A binder for this site on the SCP-like protein from Eubacteriales faces a mixed chemical problem. Aromatic side chains lie among polar groups and exposed backbone, and covering the rings means displacing water from neighbours that need hydrogen-bond partners. The binder considered here is a 78-residue miniprotein with three helices. Nothing has been assayed: all structures and effects on binding are model predictions.

The target has the sequence: MVQLVNQEREKAGLQPLSISRSAEAAALIRSKEIENSFSHTRPNGSSFSTALKEQGVSYRSSGENIAWGQKTPEQVMQGWMNSPGHRANILNANFTAIGVGYYRNAAGVNYWTQLFIG

The starting binder has the sequence: SNEDDGDDKEAQLFHIAFNQFIKELERYGVYFSRREAERLVRRFLRQYKRSGKYGFVDPDDFEEEMRRFVRRLVRRLR

Folding the sequences together gives this model.
Amino acid sequence: MVQLVNQEREKAGLQPLSISRSAEAAALIRSKEIENSFSHTRPNGSSFSTALKEQGVSYRSSGENIAWGQKTPEQVMQGWMNSPGHRANILNANFTAIGVGYYRNAAGVNYWTQLFIG
Amino acid sequence: SNEDDGDDKEAQLFHIAFNQFIKELERYGVYFSRREAERLVRRFLRQYKRSGKYGFVDPDDFEEEMRRFVRRLVRRLR
């Protein structure tokens, strides 16, 4: 996933994103939450960014991409890059780090999260 | 993809849509029977699929379309 993001950023002339392990932890939590509430608003009514705050992430800006049902990282990246809002997060020059989350439920459905910070 | 994969995606999309529908209705204090809520959600999903967005569900777009659907529905009740 992160390699695919940084490939798209390189094509656009952007600096690569580093991996934030704390953002990765938040993204895993978000990947589980979106199974029942597919929204940037969390089940408790707070913004997705509170998951970053709960993991102690410091940032000036944040973004979130979420998806479900794709079977491979390549498929979900294609969907995000063809979506203007999601593409804008991936290609945002103000972001410096990323955390990626993945969750597969008992029925075999995949849930994907990207959390961006700058 | 095969029909089994399609059934899993359809079931999950219905699950997500139903939860969002109930969440939006709570804003208006409106209740439907289980059968009616399911019927309304299937109608929403039929309309959403026709928009060409079924292959990749954008959460902001999905929420906005659901908000529009519920708003129109509630307006017709009042």
């Amino acid at each position: 996933m992160v390699q695919l993001v940084n490939q798209e950023r390189e094509k656009a002339g952007l600096q690569p994103l580093s991996i934030s392990r704390s953002a990765e932890a938040a993204a895993l939590i978000r990947s589980k939450e979106i199974e029942n509430s597919f929204s940037h608003t969390r089940p408790n009514g707070s913004s997705f960014s509170t998951a970053l705050k709960e993991q102690g992430v410091s940032y000036r800006s944040s973004g979130e991409n979420i998806a479900w049902g794709q079977k491979t990282p390549e498929q979900v990246m294609q969907g995000w890059m063809n979506s203007p809002g999601h593409r804008a997060n991936i290609l945002n020059a103000n972001f410096t780090a990323i955390g990626v989350g993945y969750y597969r439920n008992a029925a075999g459905v995949n849930y994907w999260t990207q959390l961006f910070i700058g | 993809s095969n029909e089994d994969d399609g059934d899993d995606k359809e079931a999950q999309l219905f699950h997500i849509a139903f939860n969002q529908f109930i969440k939006e209705l709570e804003r208006y204090g409106v209740y439907f029977s289980r059968r009616e809520a399911e019927r309304l959600v299937r109608r929403f999903l039929r309309q959403y699929k026709r928009s060409g967005k079924y292959g990749f569900v954008d959460p902001d777009d999905f929420e906005e379309e659901m908000r529009r659907f519920v708003r129109r529905l509630v307006r017709r009740l009042r």

At the outset, the binder's first helix lays Lys9, Gln12, Leu13 and Ile16 against target Trp68 and makes hydrogen bonds to target Glu35, Asn36 and Tyr111. A binder loop carrying Phe56, Val57 and Asp58, together with the start of the third helix, covers the surface around target Phe38, Trp80 and His86.

The first design puts leucine in place of Ile16, and one would expect it to bind more tightly than the starting binder. Isoleucine at this first-helix position rests against target Phe38 and Trp68; leucine keeps both partners and also reaches target Asn36. Since the two side chains are isomers, the gain probably reflects shape, with a branch farther from the backbone suiting both this surface and the helix. This design becomes the current lead.

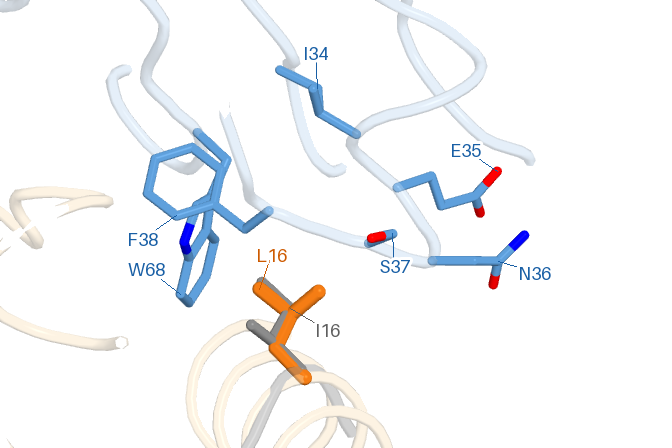
Leucine (orange) in place of binder Ile16 (gray), with target residues including Asn36, Phe38 and Trp68 in blue. In every panel, a dashed line is a polar contact in that particular model; a bond that most other predictions lack is treated as absent in the text.

Serine in place of Asp8, tyrosine in place of Lys9 and histidine in place of Phe56 together render the modelled binder less sticky toward the target. Ser8 gains a hydrogen bond to the backbone of target Ala107, and Tyr9 lies against target Trp68 and Gly69. In the loop, His56 bonds to target Gln70 but gives up phenylalanine's contacts with target Trp80 and His86, while binder Asp58 also loses His86. The new polar bonds may not repay the lost aromatic packing, although no single mutation can be blamed. The lead is unchanged.

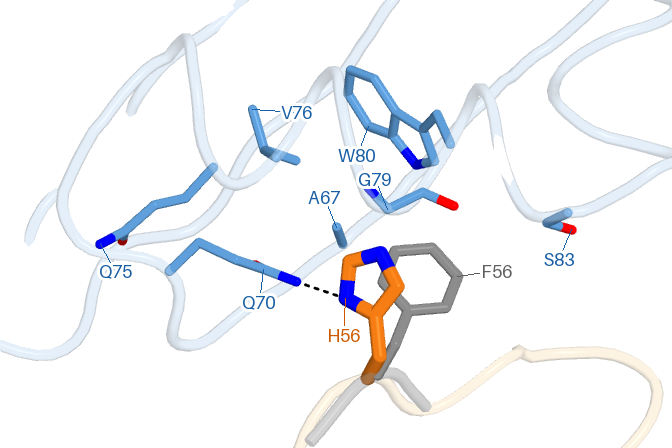
Histidine in place of binder Phe56, near target Gln70, Gly79 and Trp80.

With alanine in place of Asp8 and arginine in place of both Glu26 and Glu36, the predicted interaction benefits. Binder position 8 only grazes target Ala107 and Val109 before and after, and the other positions, in the first and second helices, make no lasting contact. Binder Lys9, however, now meets target Gly69 and hydrogen-bonds to its backbone. That contact or the more positive overall charge could be responsible. All three mutations pass into the current lead.

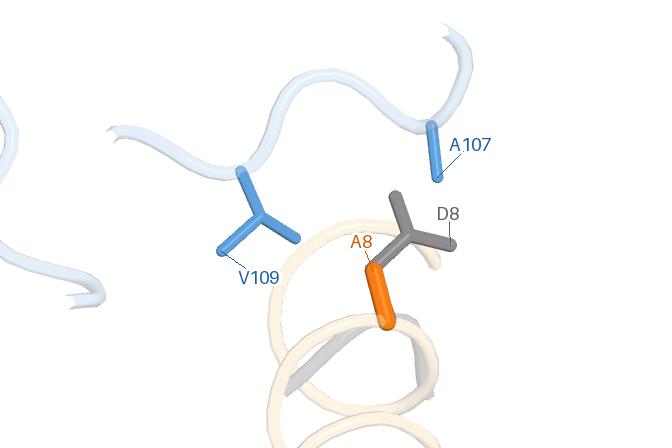
Alanine in place of binder Asp8, beside target Ala107 and Val109.

Carrying aspartate in place of Glu3, the binder is predicted to bind much like the current lead. Neither acid engages the target from this position at the start of the first helix, and added packing between binder Asp5 and target Lys71 brings no evident advantage. The mutation is not kept.

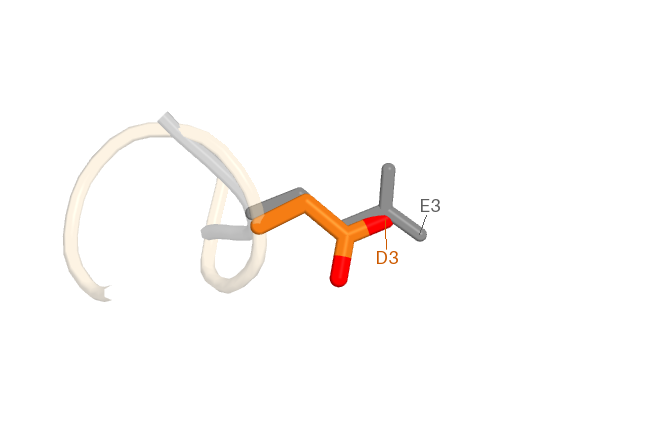
Aspartate in place of binder Glu3, with no target residue near enough to show.

One would expect a design with leucine in place of Lys9, asparagine in place of Asp58 and alanine in place of Pro59 to bind far more weakly than the current lead. Leu9 adds contact with target Val109 but forfeits the hydrogen bond to the backbone of target Gly69. Asn58 stays against target His86 and bonds to target Ser83, while Ala59 retains target Phe38 and Ile66 but loses His40. These modest exchanges do not readily explain so large a decline, and the design is set aside.

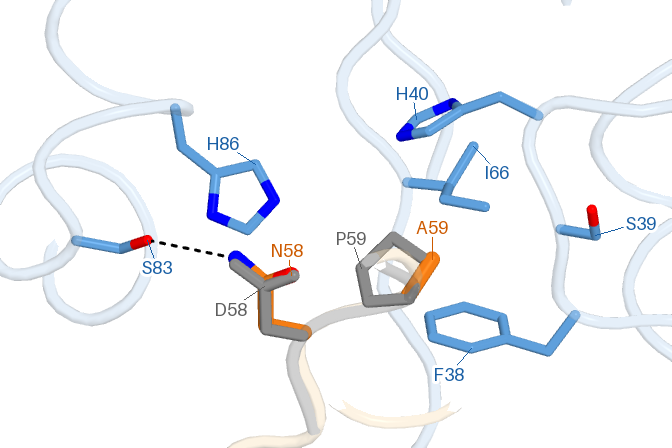
Alanine in place of binder Pro59 and asparagine in place of Asp58, with target Phe38, His40, Ile66, Ser83 and His86.

In the model, proline in place of Phe56 makes the binder much less sticky. The phenyl ring spans target Gly79, Trp80 and His86, whereas proline reaches only Gly79, and a new contact between binder Leu16 and target Ser37 does not compensate. This lone mutation suggests that the aromatic packing matters greatly, though proline may also distort the loop. The lead retains Phe56.

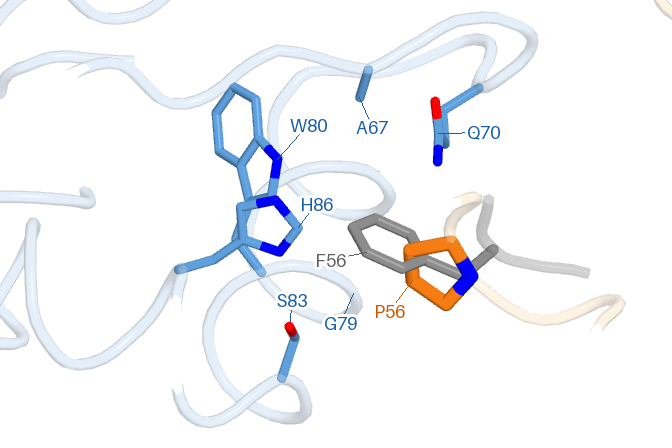
Proline in place of binder Phe56, facing target Gly79, Trp80 and His86.

With threonine in place of Asp5, the computed interaction is essentially unaffected. A salt bridge from the first helix to target Lys71 gives way to simple packing against the same lysine. Such ion pairs often contribute little when water competes for both charges, which may be the case here. Asp5 stays.

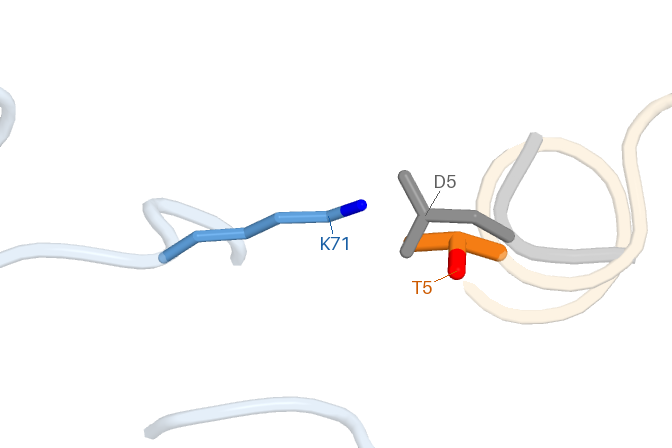
Threonine in place of binder Asp5, next to target Lys71.

Carrying isoleucine in place of Leu16, valine in place of Asp58 and threonine in place of Glu63, the binder is predicted to bind far worse than the current lead. It cannot be placed reliably on the target, so its contacts are unknown. The design undoes the earlier gain at position 16 and alters residues that touch target His86 and hydrogen-bond to target Ser39, but their shares in the loss cannot be separated. None is adopted.

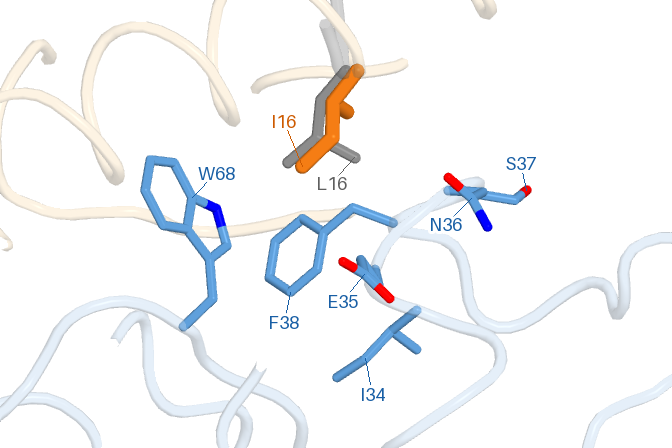
Isoleucine in place of binder Leu16, overlaid on the earlier design's pose near target Asn36, Phe38 and Trp68.

With tryptophan in place of Asp5, tyrosine in place of Phe56 and glutamine in place of Asp58, one would expect much weaker binding. Again no trustworthy arrangement of the complex emerges. All three side chains grow, and crowding where the loop meets target Trp80 and His86 is conceivable, but this remains conjecture. The current lead stands.

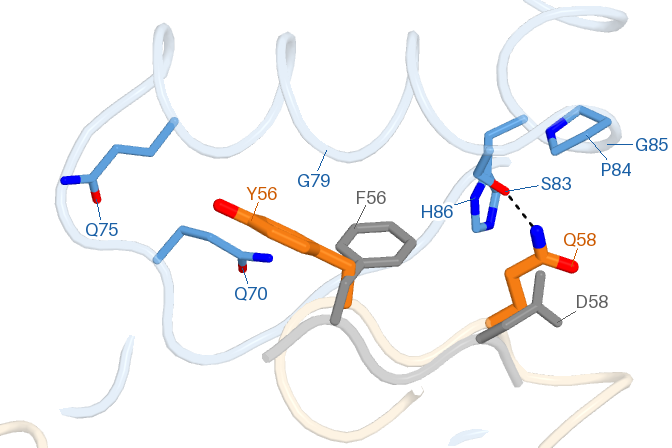
Tyrosine in place of binder Phe56 and glutamine in place of Asp58, near target Gln70, Gly79, Ser83 and His86.

Alanine in place of Pro59, now on its own, leaves the modelled binder about as sticky as before. At the start of the third helix, alanine again loses target His40 while holding Phe38 and Ile66, so the histidine contact appears dispensable. The earlier large loss involving Ala59 therefore probably arises from the mutations at binder positions 9 and 58, or from the combination. The lead keeps proline.

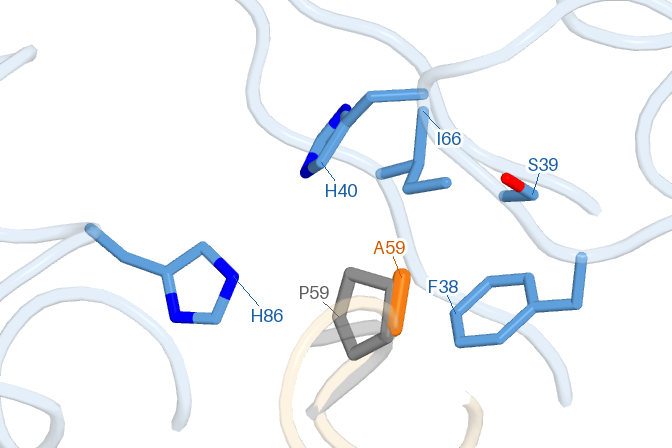
Alanine in place of binder Pro59, with target Phe38, His40 and Ile66.

With tyrosine in place of Leu16, the predicted interaction suffers. Tyrosine still meets target Phe38 and Trp68 and adds hydrogen bonds to the backbone of target Ile34 and Glu35, while binder Phe56 gains target Ala67. Yet binder His15 and Asn19 lose their hydrogen bonds to target Asn36, and binder Gln12 no longer packs against target Tyr111. The larger ring seems to win its own contacts by unsettling its neighbours along the helix, and leucine is retained.

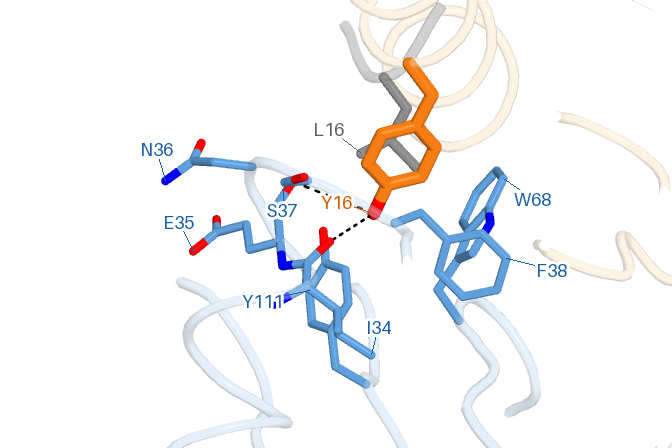
Tyrosine in place of binder Leu16, among target Ile34, Glu35, Asn36, Phe38 and Trp68.

Bearing tyrosine in place of Lys9, asparagine in place of Leu16 and glutamine in place of Asp58, the binder is expected to bind far worse than the current lead. Its position on the target is too uncertain for contacts to be read. A small amide would plausibly be a poor substitute for leucine against target Phe38 and Trp68, but the other mutations may contribute as much. The design is dropped.

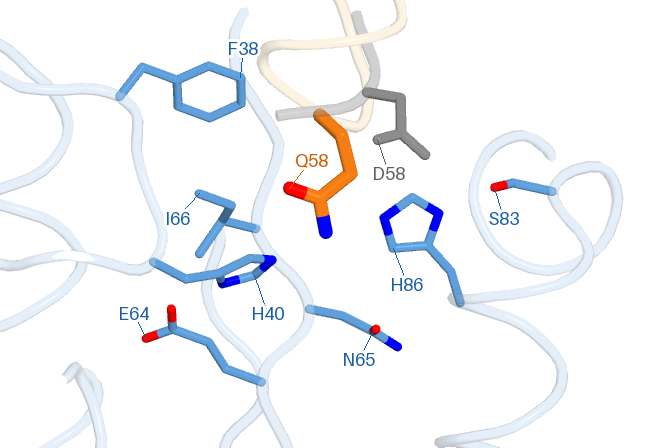
Glutamine in place of binder Asp58, with target Phe38, His40, Ser83 and His86.

One would expect valine in place of Leu45 to tighten binding relative to the current lead. Neither residue makes sustained contact with the target from this second-helix position. Elsewhere, binder Val57 gains contact with target Trp68, while binder Lys9 loses both its packing and its hydrogen bond at target Gly69. A change within the binder may be reseating the loop, and the Gly69 bond appears not to be required. This design becomes the current lead.

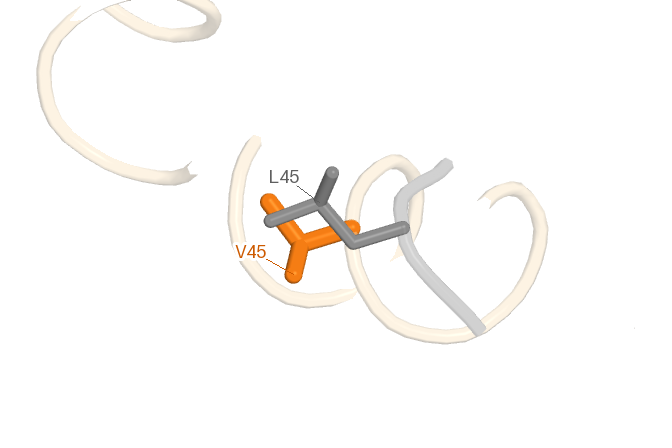
Valine in place of binder Leu45, with no target residue within drawing range.

Aspartate in place of Glu10, arginine in place of Glu38 and alanine in place of Tyr54 render the binder stickier in the model. These positions, in its first helix, second helix and loop respectively, have no persistent target partner before or after. Binder Lys9 regains its packing against target Gly69, but the contacts otherwise offer little explanation, and an indirect effect of charge or conformation is possible. All three mutations join the lead.

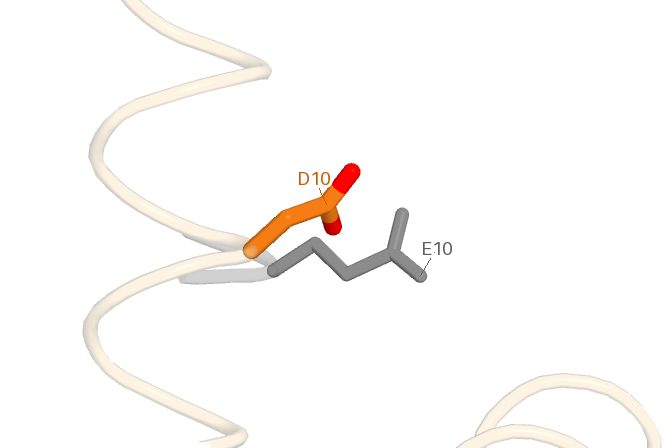
Aspartate in place of binder Glu10, too far from the target for any of its residues to appear.

With alanine in place of Asp7, the predicted interaction is about the same. Neither side chain holds on to the target from this part of the first helix. As at binder position 5, removing one negative charge seems insufficient to help, and the mutation is not carried forward.

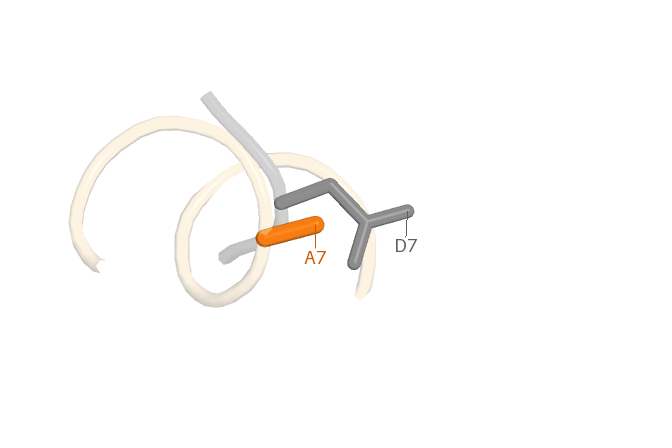
Alanine in place of binder Asp7, with no target residue close by.

Carrying phenylalanine in place of Gln12, the binder is predicted to bind far worse than the current lead. Glutamine lies against target Trp68 and Tyr111 while hydrogen-bonding to Tyr111 and the backbone of target Glu35. Phenylalanine keeps Trp68 and reaches target Ala107 and Val109, and binder Phe56 picks up target Ala67, but the new ring cannot supply the amide's hydrogen bonds. Added nonpolar contact apparently fails to replace them, and Gln12 remains.

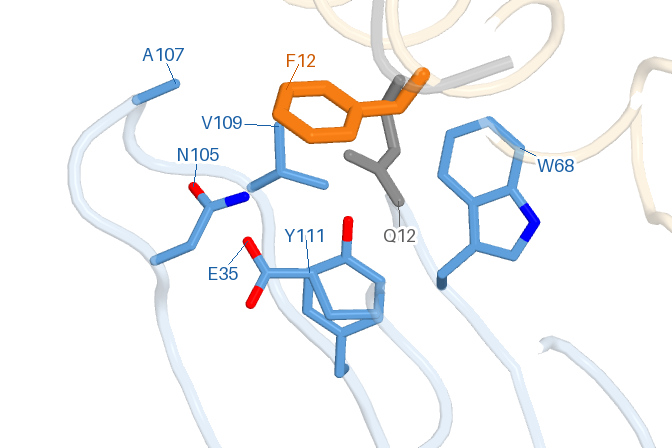
Phenylalanine in place of binder Gln12, with target Glu35, Trp68, Ala107, Val109 and Tyr111.

The best design overall thus combines Ala8, Asp10, Leu16, Arg26, Arg36, Arg38, Val45 and Ala54. It is predicted to bind far better than the starting binder, with a confidently modelled interface.

Its sequence is: SNEDDGDAKDAQLFHLAFNQFIKELRRYGVYFSRRRARRLVRRFVRQYKRSGKAGFVDPDDFEEEMRRFVRRLVRRLR

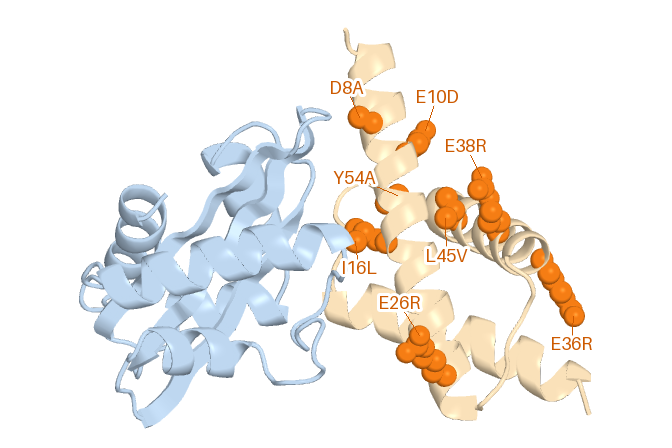
The final complex, with the target in pale blue, the binder in pale orange and side chains that differ from the start as orange spheres.

The predictions favor a binder that covers target Trp68 and Phe38 with aliphatic side chains while satisfying the polar groups beside them. Binder Leu13, Leu16 and Val57 supply much of that cover, with leucine preferred at position 16 over isoleucine or the bulkier tyrosine. Position 12 is best served by a side chain that both packs and hydrogen-bonds, as glutamine does, and position 56 by phenylalanine against target Gly79, Trp80 and His86. Binder His15 and Asn19 bond to target Asn36, and binder Glu63 to target Ser39, although their individual worth is untested.

The predictions argue most directly against phenylalanine at binder position 12 and proline at position 56. They also counsel caution at binder Asp58: every design replacing it fares far worse, though each carries other mutations and the residue is not among the final contacts. Binder positions 3, 5, 7 and 59 tolerate the small substitutions tried, and positions outside the interface can bring gains. Above all, the predictions favor preserving the established aromatic packing and the hydrogen bonds around target Glu35 and Asn36 over trading them for new contacts.